Editing a minibinder against an AlkA N-terminal domain-containing protein

The target, a Frigoribacterium AlkA N-terminal domain-containing protein or possibly one domain of it: MRAGGTAPGGSAGEPTRDSRARRLSLAVEGDYDPAHAVGLLAAHSVPGAELTDVAASTHSRVVDLGGAGVDGAARLGRLDVHFGPDVVEVDVVPADGVDLGPADLDRAGALARRWLDLDGDTGAVQAALGADPVLGPLVRARPGIRVTGSPDGFETAVMTVLGQQVSLAAARTFTGRLVAAHGVDVPGTGLRRFPRARRRWPPSTSTSCAPRSA

The starting binder, 73 residues long: MRFRLDVRRDDDRFQLTLDVTDDDGNPSRYKVQGTPSEESEEGLLIAAILFRKAARLSPESRRLFFESFRRRR

The site is mostly helical and hydrophobic. Target residues V125, L129, V134, L135, L138 and V139 form one stretch, I145 and V147 follow in a loop, and F154, V158, V161 and L162 form another. The target's polar groups here include H36, D117, D132 and R142. The binder meets this surface mainly with its first helix, helped by two strands. All structures and outcomes here are computed rather than measured, so real binding may differ.

The first mutant is L44A+I49K, both in the binder's first helix. L44 only grazes target L135, while I49 rests on target V125 and V147. This binder is predicted to underperform the starting design, and it has no reliable placement on the target. Burying a lysine among valines is the likely cost, though the shortening of L44 may contribute.

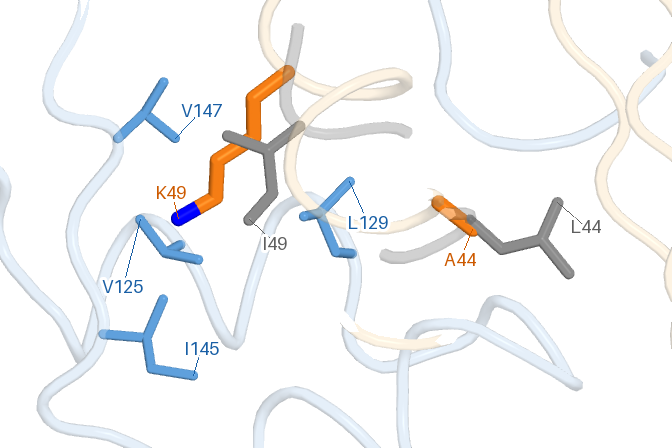
L44A+I49K near target V125, L129, I145 and V147, with old side chains gray, new ones orange and target residues blue. Throughout, dashed lines are the polar contacts of just the one model drawn; the text goes by what most predictions agree on, which may be fewer bonds.

L50M changes a first-helix leucine that lies against target V147. Introduced into the starting design, it produces no net change in predicted binding. The methionine keeps V147 and adds target F154 and V158, and the binder shifts, bringing its L44 onto target L135 and its I49 onto target I145. More contacts evidently need not mean a better design, and leucine stays.

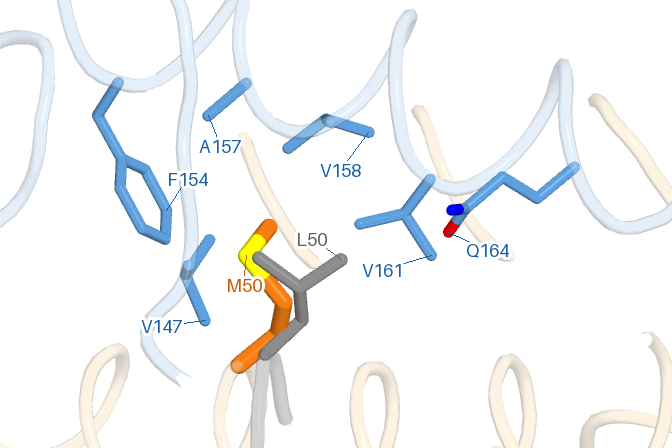
L50M with target V147, F154, V158 and V161.

E41F replaces a first-helix glutamate that leans on target L138. Here the edit lowers predicted binding, and no dependable pose emerges. Perhaps the slender glutamate fits against the leucine, with its charge in water, where a rigid ring cannot.

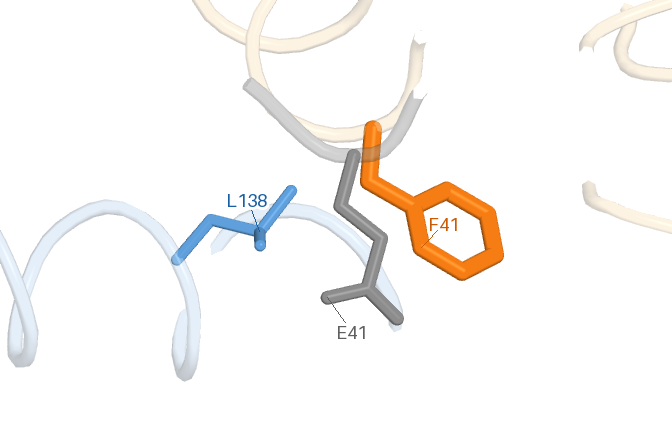
E41F beside target L138.

In V7A+R56Y, the first-strand valine touches target V134 and L135, while the first-helix arginine has no lasting contact. This binder is predicted to outbind the starting design by a wide margin and becomes the best design so far, carrying both edits forward. A7 keeps both hydrophobic contacts and adds a backbone hydrogen bond to target D132. Binder L16, L44 and A48 settle onto target L135, L138 and L129 respectively, while binder R52 leaves target A128. A smaller side chain probably lets the strand come closer. Y56 makes no steady contact, but its share cannot be separated out.

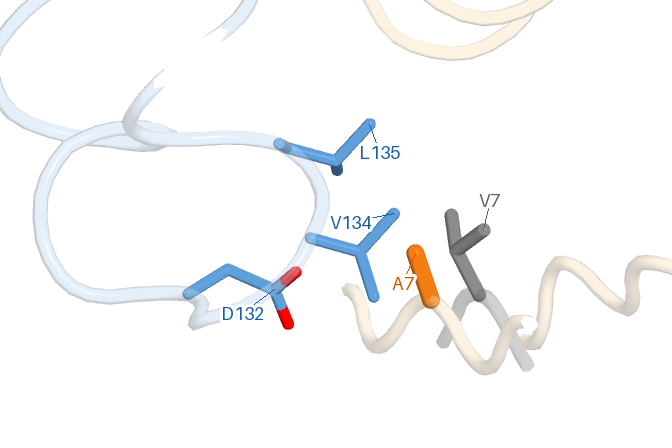
V7A with target D132, V134 and L135.

L44Y+R71Y alters a leucine now lying on target L135 and L138, and a loop arginine with no regular partner. Introduced into the best design so far, the pair produces a large loss in predicted binding. The binder can no longer be placed with confidence. Tyrosine may be too bulky beside those leucines, although the loop edit could also matter.

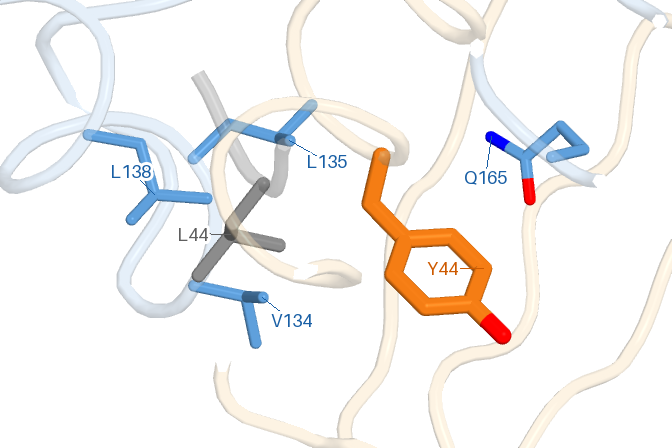
L44Y with target V134, L135 and L138.

E42L+R71Q changes the same loop arginine and a first-helix glutamate that hydrogen-bonds to target H36 and forms a salt bridge with target R142. Here the edits lower predicted binding. L42 lies against target H36, R142 and I145 but can make neither polar bond, and Q71 stays free. Binder L45 gains target I145, while binder L16 and A48 lose target L135 and L129. Nonpolar contact seems a poor exchange for the glutamate's bonds.

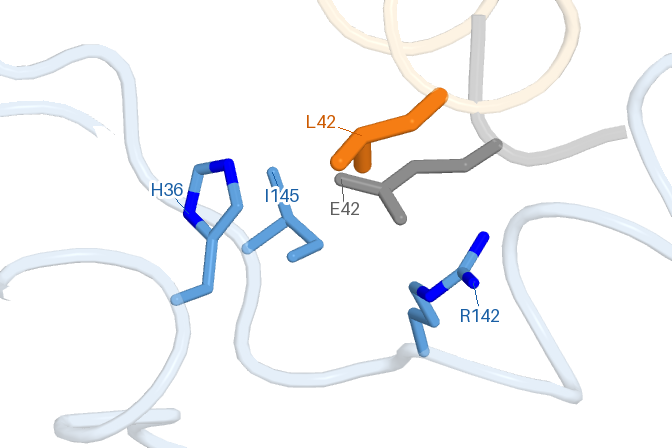
E42L with target H36, R142 and I145.

E42I+R72Q again replaces the partner of target H36 and R142, along with a loop arginine that brushes target Q164. This mutant is expected to underperform the best design so far. I42 touches only R142, Q72 has no stable contact, and the binder shifts, with the same gain and losses elsewhere as in the previous mutant. Together the two suggest that glutamate's polar bonds matter, though neither isolates position 42.

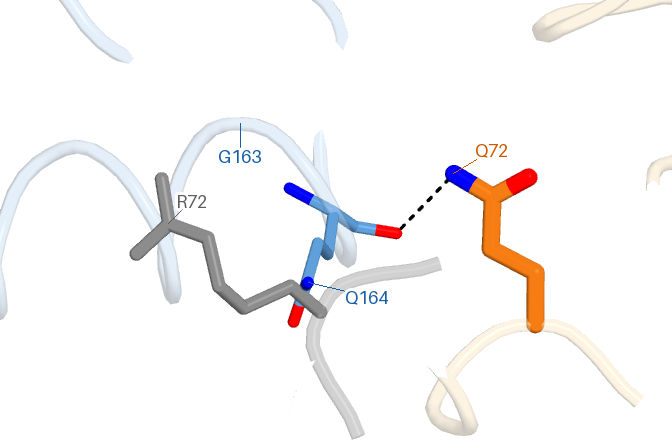
R72Q near target G163 and Q164.

A7K puts lysine where alanine sits against target V134 and L135 and bonds through its backbone to target D132. The edit produces a large loss in modelled binding, leaving no credible pose. One might imagine lysine pairing with D132, but there is probably no room for a long, charged chain against this hydrophobic surface.

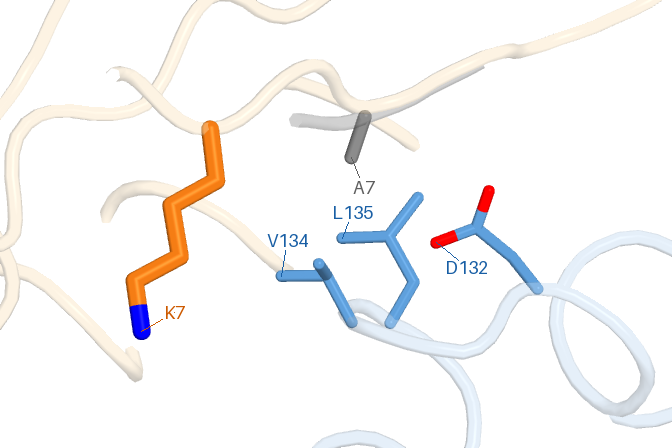
A7K with target D132, V134 and L135.

A7F+S68V replaces the same alanine beside target D132, V134 and L135, plus a second-helix serine with no persistent contact. Here the edits sharply lower predicted binding, and the placement becomes uncertain. S68V may contribute, but with lysine and phenylalanine both faring badly, size looks like the problem at position 7.

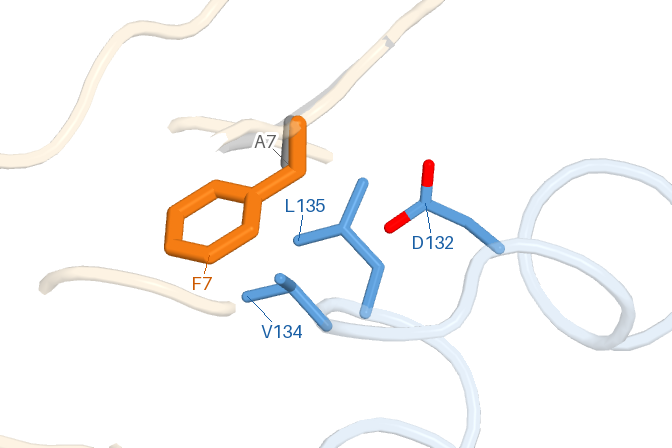
A7F with target D132, V134 and L135.

L5M+L44T changes two leucines on target L135, one in the first strand and one in the first helix, the latter also touching target L138. This binder is predicted to fall short of the best design so far. M5 only skims target L129 and L135, and T44 keeps just L138. Binder E42 also loses its salt bridge, and binder I49 loses target I145. Looser packing around L135 may unsettle the rest of the helix.

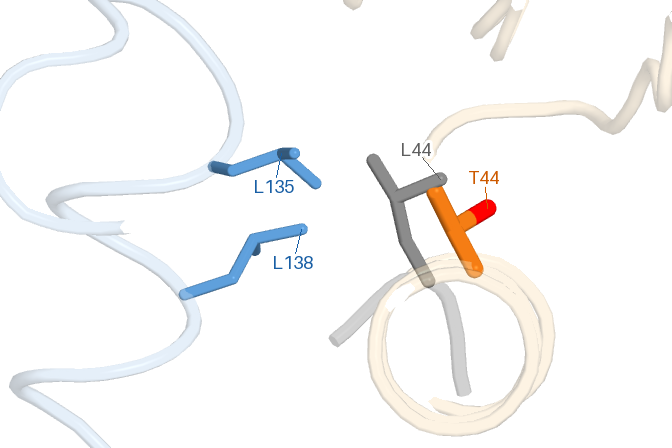
L44T with target L135 and L138.

L45K replaces a first-helix leucine nestled against target L138 and V139. Introduced into the best design so far, it produces a steep loss in computed binding. No convincing complex remains, most likely because a charge is pushed into the hydrophobic middle of the interface.

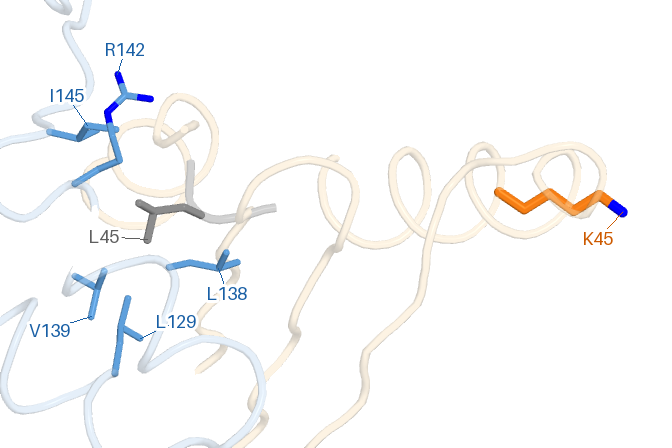
L45K with target L129, L138, V139, R142 and I145.

A48V enlarges a first-helix alanine that contacts target L129 and L135. Here the edit greatly lowers predicted binding, and the binder finds no well-defined position. Valine is still hydrophobic, so the likely trouble is shape: its branched side chain may prop the helix off the target, and it also suits helices less well.

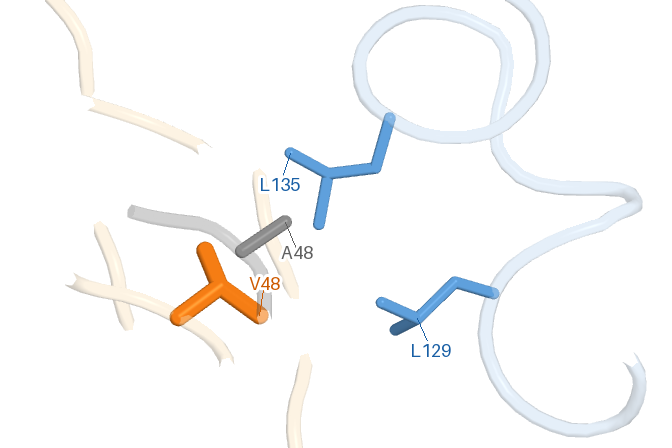
A48V with target L129 and L135.

F51M changes a first-helix phenylalanine that has no steady contact with the target. This binder is predicted to outbind the best design so far, and the edit is kept. The pose shifts, but methionine makes no steady contact either, so the contacts do not explain the gain.

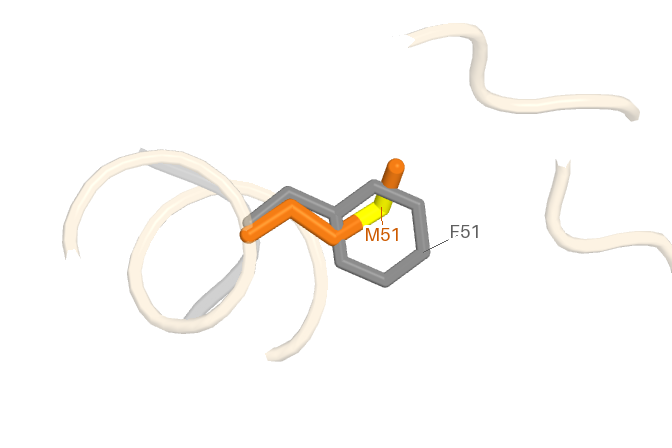
F51M, with no target residue close enough to draw.

In D6S+I46M, the first-strand aspartate lies near the like-charged target D132, and the first-helix isoleucine rests on target V147. Added to the design carrying F51M, the pair produces a gain in predicted binding, and both edits are kept. S6 lightly touches target D132 and L135, while M46 reaches target L40 and V161 as well as V147. As the binder shifts, its L50 gains target F154 and V158, its E42 presses against target H36, and its L5 leaves L135. Relief of charge repulsion and methionine's longer reach are both plausible causes.

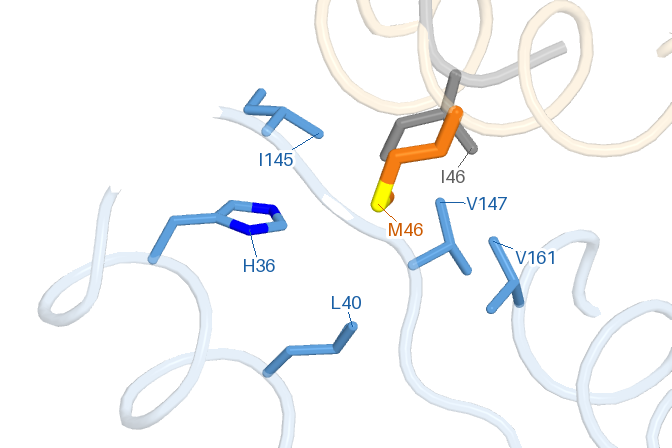
I46M with target H36, L40, I145, V147 and V161.

F65M replaces a second-helix ring lying across target F154, E155 and V158. Here the edit keeps predicted binding about steady and is not adopted. Methionine holds none of those contacts, which suggests that they contribute little.

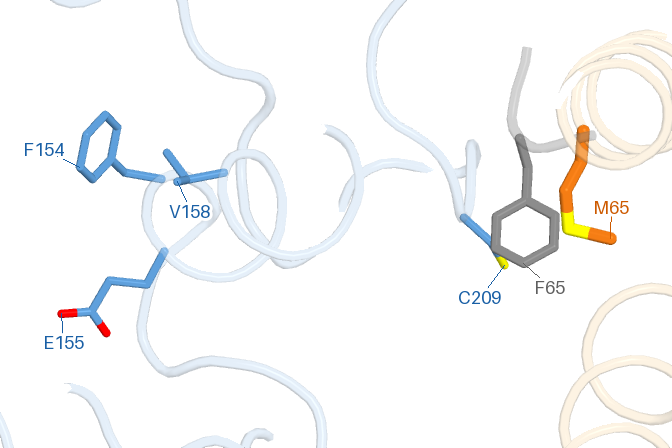
F65M with target F154, E155 and V158.

The best design overall carries D6S+V7A+I46M+F51M+R56Y and is predicted to bind far better than the start: MRFRLSARRDDDRFQLTLDVTDDDGNPSRYKVQGTPSEESEEGLLMAAILMRKAAYLSPESRRLFFESFRRRR

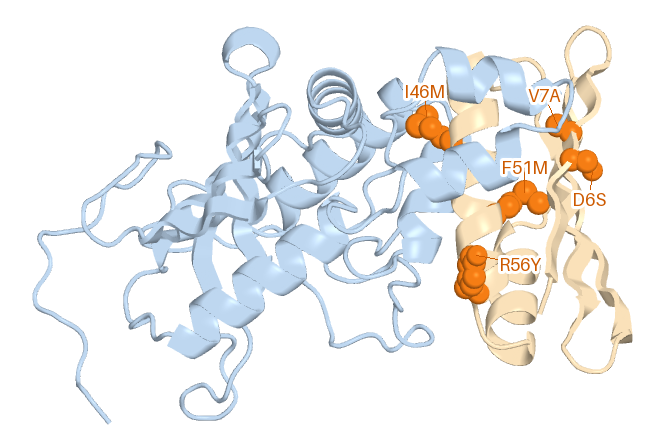
The final complex, with the target pale blue, the binder pale orange and the side chains that differ from the start as orange spheres.

The predictions favor a binder whose first helix presents a closely fitted hydrophobic face: L44 and L45 over target L138, I49 on target V125, I145 and V147, and M46 and L50 reaching from V147 toward target L40, F154, V158 and V161. Polar partners flank this face, with binder E42 hydrogen-bonding to target H36 and binder K53 pairing with target D117. The salt bridge from E42 to target R142 is absent from the final model.

They also favor alanine at binder positions 7 and 48, where strand and helix approach target L135, and possibly a neutral residue at 6, beside target D132. Methionine is preferred at 51 for no evident reason, while 50 and 65 tolerate it without benefit. The changes to avoid, some tested only in pairs, are bulk at 7 or 48, lysine at 45 or 49, phenylalanine at 41, a nonpolar residue at 42, and a smaller or aromatic replacement for L44.